Student: The target is a SpoU-type tRNA/rRNA methyltransferase domain-containing protein from a Bacteroidota bacterium.

Target sequence: MCTTATSQGVVMVARMFEERACRGRVVALDGVTDPGNVGTIIRTAAWFGCTDLVLSDGCVDIYNPKVVRASAGALAALNIVRRASIAEFLDAHPHLQPVIAVAHDGVAPASIEPPENWCLVVGSEAHGVSAELLRRPAVNVTIPGLVSAVESLNAAVAASIILYALNAQT

Starting binder sequence: MLLIIINAPDEDGIPIVVVARVVDGEVTVLSEEPDETSAYIKDGKVYINVRDWEYIVDIDTEEVSDRRR

Predicted complex (target, then binder):
Amino acid sequence: MCTTATSQGVVMVARMFEERACRGRVVALDGVTDPGNVGTIIRTAAWFGCTDLVLSDGCVDIYNPKVVRASAGALAALNIVRRASIAEFLDAHPHLQPVIAVAHDGVAPASIEPPENWCLVVGSEAHGVSAELLRRPAVNVTIPGLVSAVESLNAAVAASIILYALNAQT
Amino acid sequence: MLLIIINAPDEDGIPIVVVARVVDGEVTVLSEEPDETSAYIKDGKVYINVRDWEYIVDIDTEEVSDRRR
Repeated sequence: MCTTATSQGVVMVARMFEERACRGRVVALDGVTDPGNVGTIIRTAAWFGCTDLVLSDGCVDIYNPKVVRASAGALAALNIVRRASIAEFLDAHPHLQPVIAVAHDGVAPASIEPPENWCLVVGSEAHGVSAELLRRPAVNVTIPGLVSAVESLNAAVAASIILYALNAQT
Repeated sequence: MLLIIINAPDEDGIPIVVVARVVDGEVTVLSEEPDETSAYIKDGKVYINVRDWEYIVDIDTEEVSDRRR
């Protein structure tokens, strides 16, 4: 990847493999609309060596300037599938263990035994992960809170904690 | 394949972002930038026009330059 400052801005050029197969460390965003959250999740996914990003039709446009800036250039590091059905994506990739971030009734991140191949699903802050996806077999993960005054974590923060847990075994 | 991301201010300081993909000698603009954005390939170079400016990327060397149109 190459970054060049020109007289009229910054240009990034990345050479990527054509026809790249899904490599088994996937983040799927189900209706995440906040550009800051999406950009942060992209950057964190790249930081932890995720290979693929899947976005449902309800997600903010990842090429929105705010998303691009918040991702800090990490956009080029991921194989990106836009306007996807996450359910159909999971059906096409049965080797991926679905891991779904949920507000309640999931296992703690520390109790995850990370498989070799997984797909982390992160839902919208307003509605969480869609009911269709919640009905599927998956490892549901809940980040435990210690105080009742906070109802939920920011989506990007939650994703980052779970990504750390999925990649903690080295 | 090349992914080209242009992040530039406009005259009013509002950011302009263009994302283009080059596969098999064809360039596609992936960002939904509305006006005055176009791209083409000629003689091993990608030309991406953004308003009053043209960005030029050599496909083999990945060298970048720009010029006023």

Tutor: Every structure and binding outcome here is a computed prediction, not a measurement.

Student: The first step changes binder Ile4 to Lys and Ile5 to Val. Ile4 grazes target Val11, Met12 and Val13, while Ile5 hydrogen-bonds to target Met12, backbone to backbone. Would the pair bind any differently from the starting design?

Tutor: Yes, more weakly, by prediction, with no reliable pose. A charge may disturb this nonpolar strand, but either mutation could be responsible.

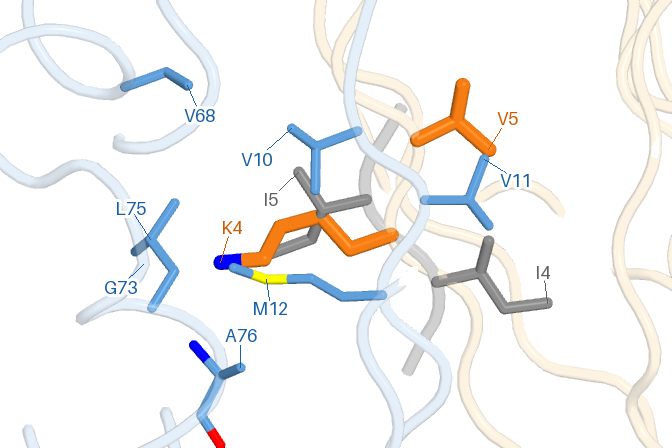
Ile4 to Lys and Ile5 to Val near target Val10, Val11 and Met12, with old side chains gray, new ones orange and target residues blue. Throughout, dashed lines are the polar contacts of just the one model drawn; the description keeps to bonds found in a majority of the models.

Student: Next come Asn7 to Ala and Arg21 to Trp. Asn7 pairs its backbone with target Val10, and Arg21 has no lasting contact. Is this likely to be harmful?

Tutor: No, likely beneficial, and it becomes the running best. Ala7 keeps the backbone bond, and Trp21 meets target Tyr63, as binder Met1 and Leu3 now do. Covering that ring may help, though the two effects can't be separated.

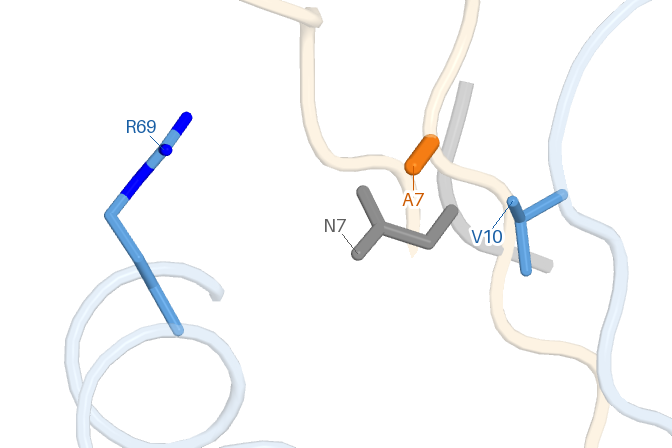
Asn7 to Ala, with target Val10 and Arg69.

Student: I'm considering Met1 to Leu with Leu3 to Asn. The old residues pair with the backbones of target Met16 and Ala14, respectively, and both touch target Met16 and Tyr63. Better or worse?

Tutor: Far worse in the prediction, which finds no convincing pose. Polar Asn may suit that greasy patch poorly, although Leu1 could contribute.

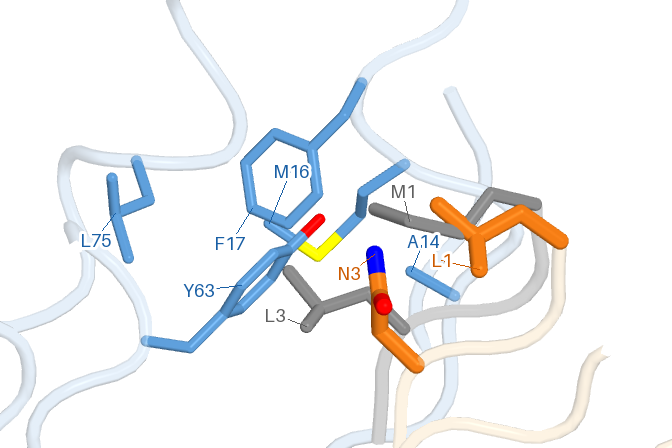
Leu3 to Asn and Met1 to Leu, by target Ala14, Met16 and Tyr63.

Student: Would Ile4 to Leu with Glu62 to Lys change binding? Ile4 only brushes the target strand, while Glu62 touches target Val13 and forms a salt bridge with Arg15.

Tutor: Yes, predicted binding is much weaker, without a dependable pose. Lys would put a positive charge beside target Arg15, a plausible cause, but Leu4 isn't ruled out.

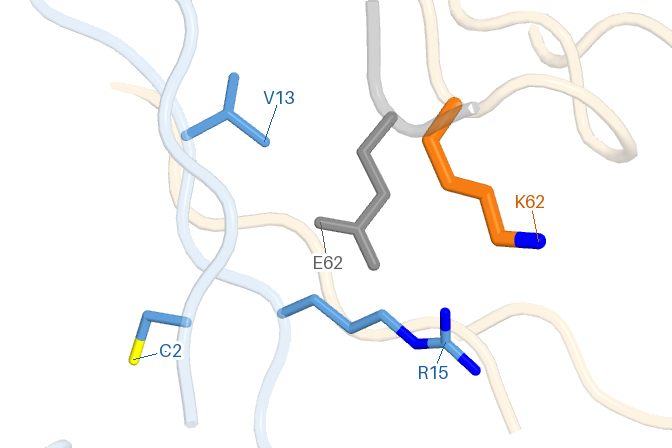
Glu62 to Lys, near target Cys2, Val13 and Arg15.

Student: Is Asp35 to Glu likely to hurt? That binder loop residue has no regular contact with the target.

Tutor: No, likely neutral. Glu keeps the charge and makes no lasting contact either, so the running best stands.

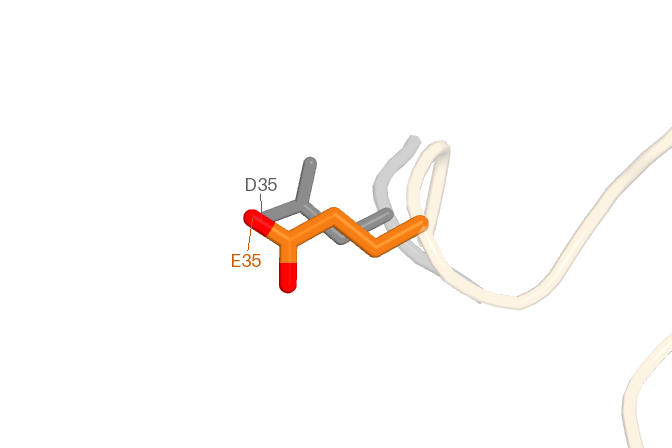
Asp35 to Glu, with no target residue close enough to show.

Student: Suppose I order Ile4 to Phe alone, replacing that light contact with target Val11 to Val13. Better or worse?

Tutor: Worse; predicted binding drops and the pose becomes uncertain. Such faint contacts don't explain it. Perhaps branched Ile supports the binder's own strand, which would fit the Lys and Leu variants too.

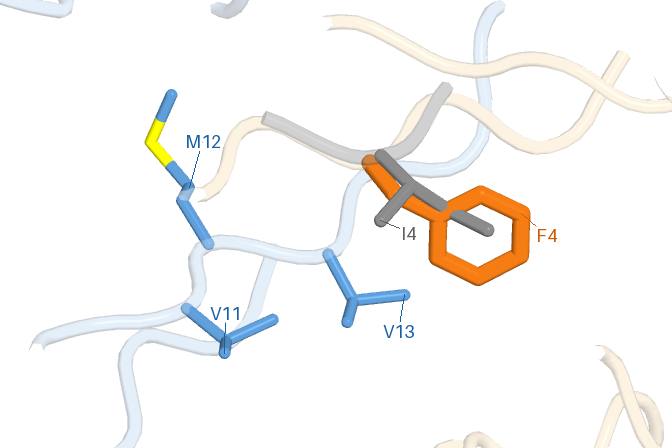
Ile4 to Phe, beside target Val11, Met12 and Val13.

Student: Would Leu2 to Phe with Glu32 to Asp make a difference? Leu2 lies against target Val13 and Arg15, and Glu32 touches target Pro65 and bridges to Arg69.

Tutor: No, essentially none is predicted, so neither is kept. Phe retains Leu's contacts, and the shorter Asp loses Pro65 but holds the salt bridge, apparently preserving what matters.

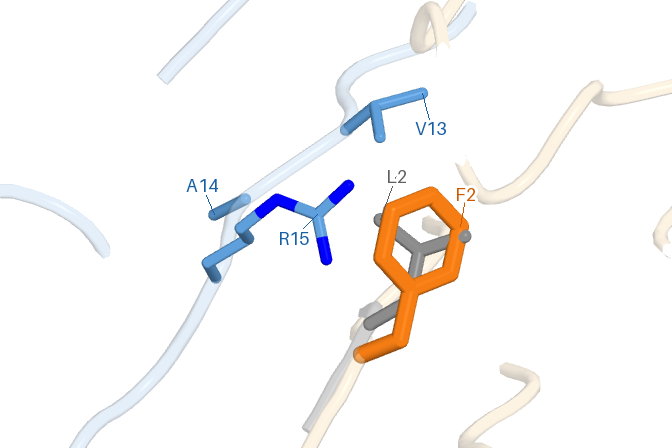
Leu2 to Phe, with target Val13, Ala14 and Arg15.

Student: Are Leu3 to Met and Val64 to Tyr likely to be harmful together? Leu3 pairs with target Ala14 and touches Met16 and Tyr63, while Val64 rests on target Thr4 and Val11.

Tutor: Yes, likely very harmful, with no trustworthy pose. Tyr may be too bulky for Val's place, or flexible Met may fit less snugly than Leu.

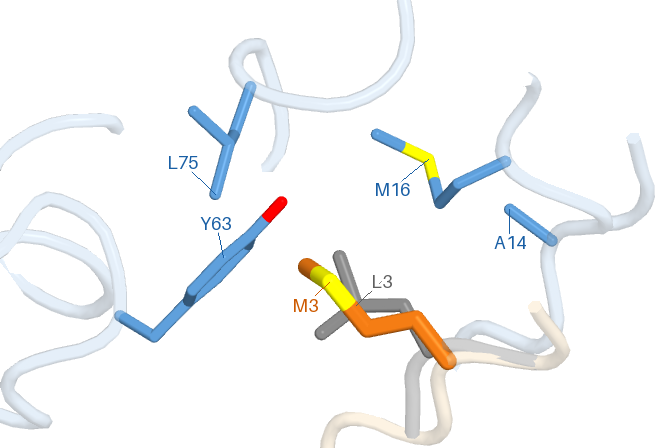
Leu3 to Met, near target Ala14, Met16, Tyr63 and Leu75.

Student: How about ordering Leu30 to Arg? This residue on the binder's third strand contacts target Pro65. Does binding go up or down?

Tutor: Up, by prediction, and Arg30 joins the running best. It still touches Pro65, and binder Asp66 regains a hydrogen bond to the backbone of target Gln8. Arg's long stem may stand in for Leu while its charge complements nearby target Asp61, though no salt bridge appears at this step.

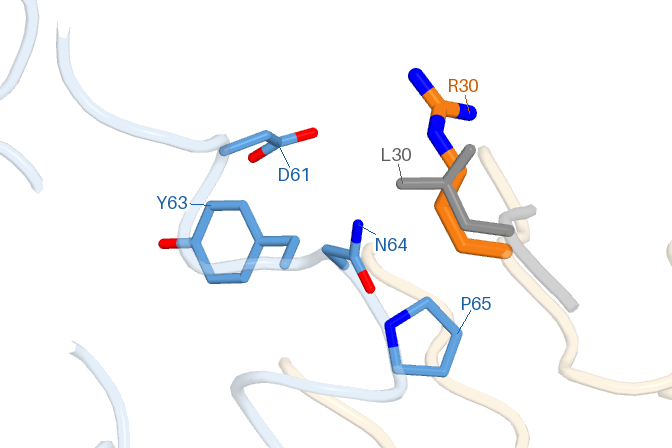
Leu30 to Arg, by target Asp61, Tyr63, Asn64 and Pro65.

Student: Would Glu32 to Trp alter binding? The loop's Glu touches target Pro65 and pairs its charge with Arg69.

Tutor: Yes, the modelled binding is far weaker, and no pose is convincing. Trp adds bulk and cannot form the salt bridge. Since the Asp variant held up, a small acidic residue seems to suit this spot.

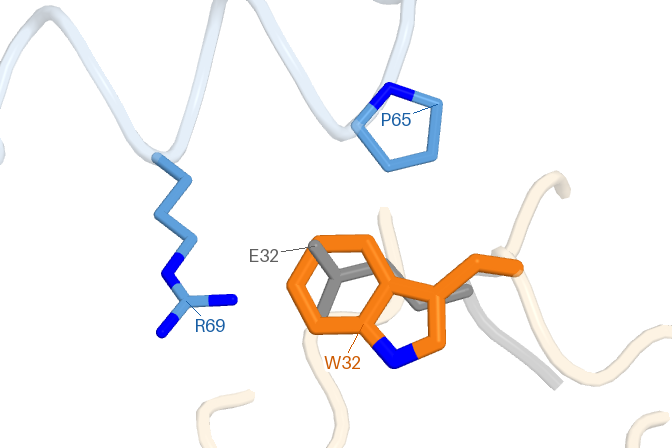
Glu32 to Trp, beside target Pro65 and Arg69.

Student: Is Ile6 to Val with Trp53 to Gln likely to do harm? Ile6 touches target Val11, and Trp53 leans on target Gln8 and hydrogen-bonds to it.

Tutor: No, likely neutral, and neither carries forward. Val6 still reaches Val11, and Gln53 stays against Gln8 without the hydrogen bond, so smaller side chains seem adequate.

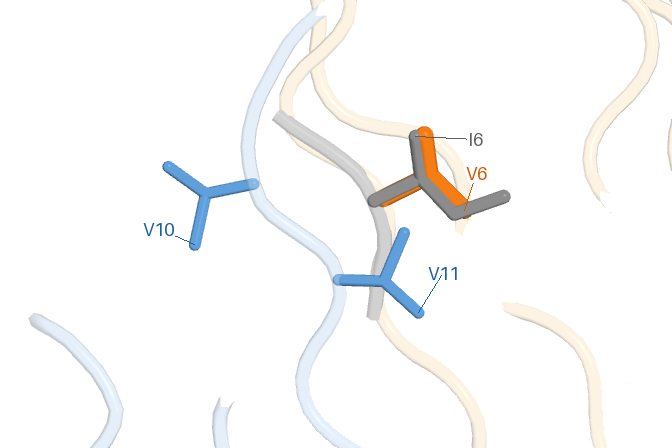
Ile6 to Val, with target Val10 and Val11.

Student: And if I order Trp53 to Gln alone, at that same contact with target Gln8, is it better or worse?

Tutor: Neither; predicted binding is about the same, so Trp stays. Gln53 touches Gln8, but both Trp53's and binder Asp66's hydrogen bonds to that residue disappear, suggesting they contribute little.

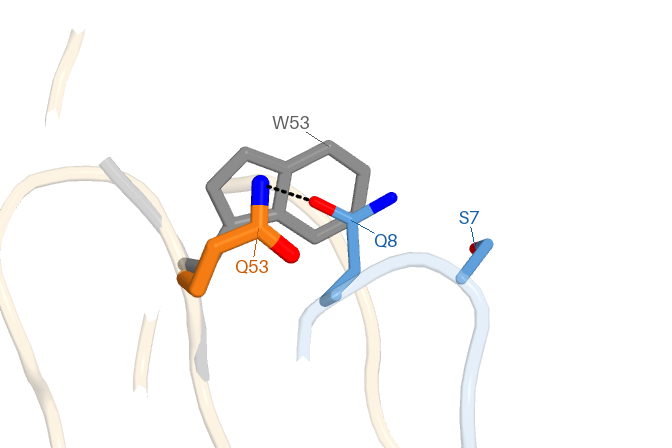
Trp53 to Gln, near target Ser7 and Gln8.

Student: Would Leu2 to Ala bind differently? Leu2 currently rests against target Val13.

Tutor: Yes, more weakly in the prediction. Ala loses Val13 and only skims target Ala14. Given that the Phe variant held up, this position probably needs a sizeable nonpolar side chain.

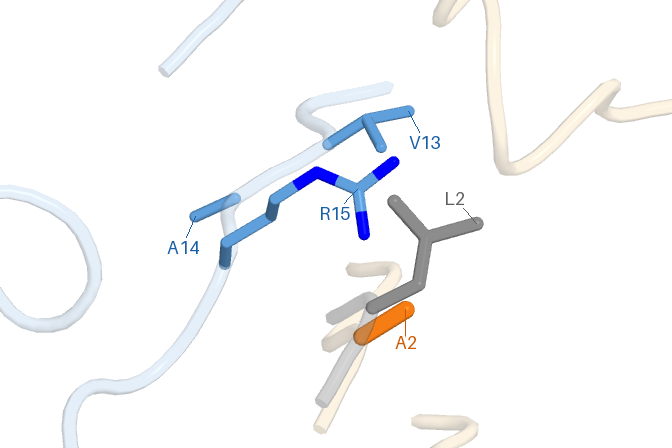
Leu2 to Ala, by target Val13, Ala14 and Arg15.

Student: Are Ala7 to Phe and Trp21 to Gln likely to be harmful? Ala7 has just its backbone bond to target Val10, and Trp21 contacts target Tyr63.

Tutor: No, likely very beneficial, and both enter the running best. Phe7 keeps the backbone bond and adds contact with target Met12 and Ala72, while Gln21 still meets Tyr63. Binder Leu3 also reaches target Ala76. Filling a nonpolar patch with Phe is a plausible reason, but Gln21 may share the credit.

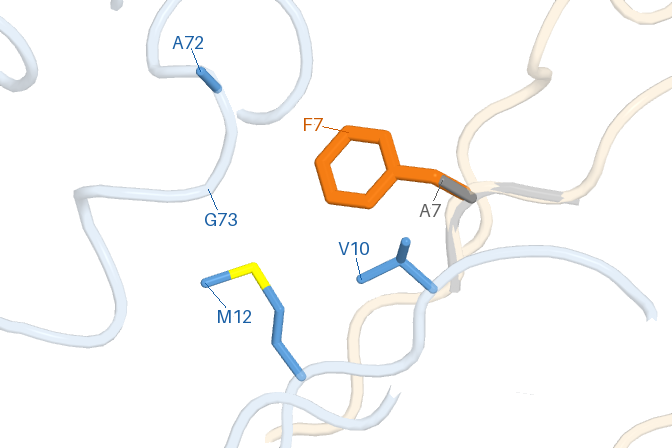
Ala7 to Phe, among target Val10, Met12, Ala72 and Gly73.

Student: I'm weighing Phe7 to Glu, replacing the ring against target Met12 and Ala72. Better or worse?

Tutor: Worse; predicted binding falls. The backbone bond to target Val10 survives, but position 7 loses both side-chain contacts. That supports the idea that this patch favors a large hydrophobic group.

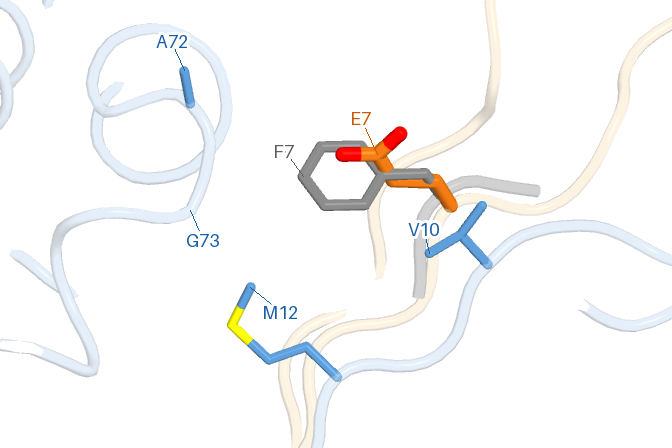
Phe7 to Glu, with target Val10, Met12, Ala72 and Gly73.

Student: Would Ile59 to Leu change anything? Its backbone, in a binder loop, hydrogen-bonds to target Arg15.

Tutor: No, predicted binding is essentially unchanged, and Ile stays. Leu59 makes only glancing contact with Arg15, so that bond seems dispensable.

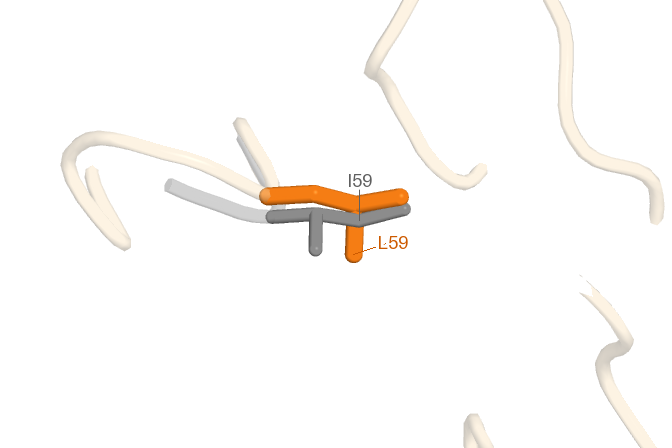
Ile59 to Leu, with no target residue near enough to draw.

Student: Is Met1 to Arg with Val19 to Ile likely to hurt? Met1 pairs with target Met16 and touches it and Tyr63, while Val19 contacts target Pro65 and Val68.

Tutor: Yes, likely harmful. Arg1 keeps Met16 and gains a salt bridge with target Glu18, but leaves Tyr63. Ile19 retains Val's contacts, while binder Phe7 loses target Met12. The lost nonpolar contacts may outweigh the new bridge, though neither mutation can be singled out.

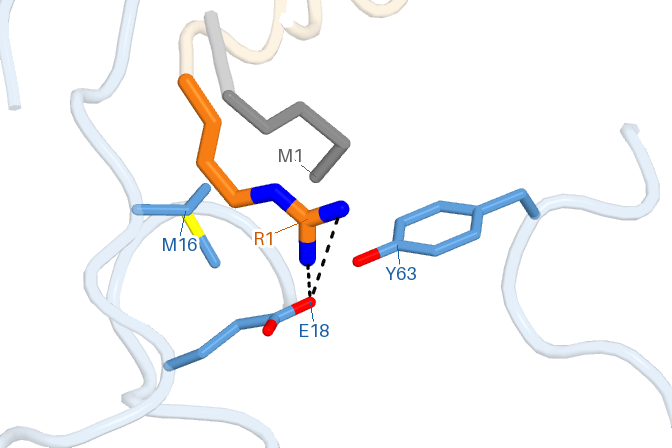
Met1 to Arg, near target Met16, Glu18 and Tyr63.

Student: Which design comes out best overall?

Tutor: The one with Asn7 to Phe, Arg21 to Gln and Leu30 to Arg. It is predicted to bind far better than the start, with a confidently modelled interface in which Arg30 does form a salt bridge with target Asp61.

Its sequence: MLLIIIFAPDEDGIPIVVVAQVVDGEVTVRSEEPDETSAYIKDGKVYINVRDWEYIVDIDTEEVSDRRR

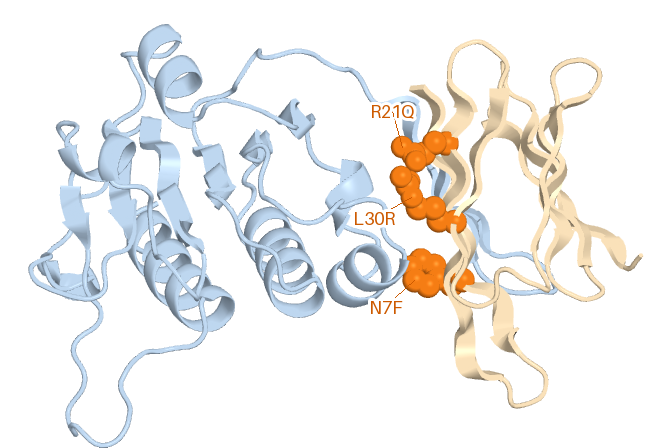
The final complex, with the target pale blue, the binder pale orange and side chains that differ from the start as orange spheres.

Student: So what does this target want from a binder?

Tutor: The predictions favor a strand whose positions 1, 3, 5 and 7 pair with the target's backbone from Met16 to Val10. Its side chains do best nonpolar: Met1 and Leu3 against target Met16 and Tyr63, Leu or Phe at 2 against target Val13, Ile at 4, and Phe7 against target Met12 and Ala72. Binder Val17 and Val19 cover target Pro65 and Val68, and Gln21 meets target Tyr63. Around these, the favored design matches charges, with Arg30 facing target Asp61, an acid at 32 facing target Arg69, and Glu62 facing target Arg15.

Binder positions 6, 35, 53 and 59 tolerate the substitutions tried. The predictions argue against Ala at 2, Phe at 4, Glu at 7 and Trp at 32. Less certainly, because they come in pairs of mutations, they also disfavor polar or charged residues at 1, 3 and 4, a positive charge at 62, and bulk at 64.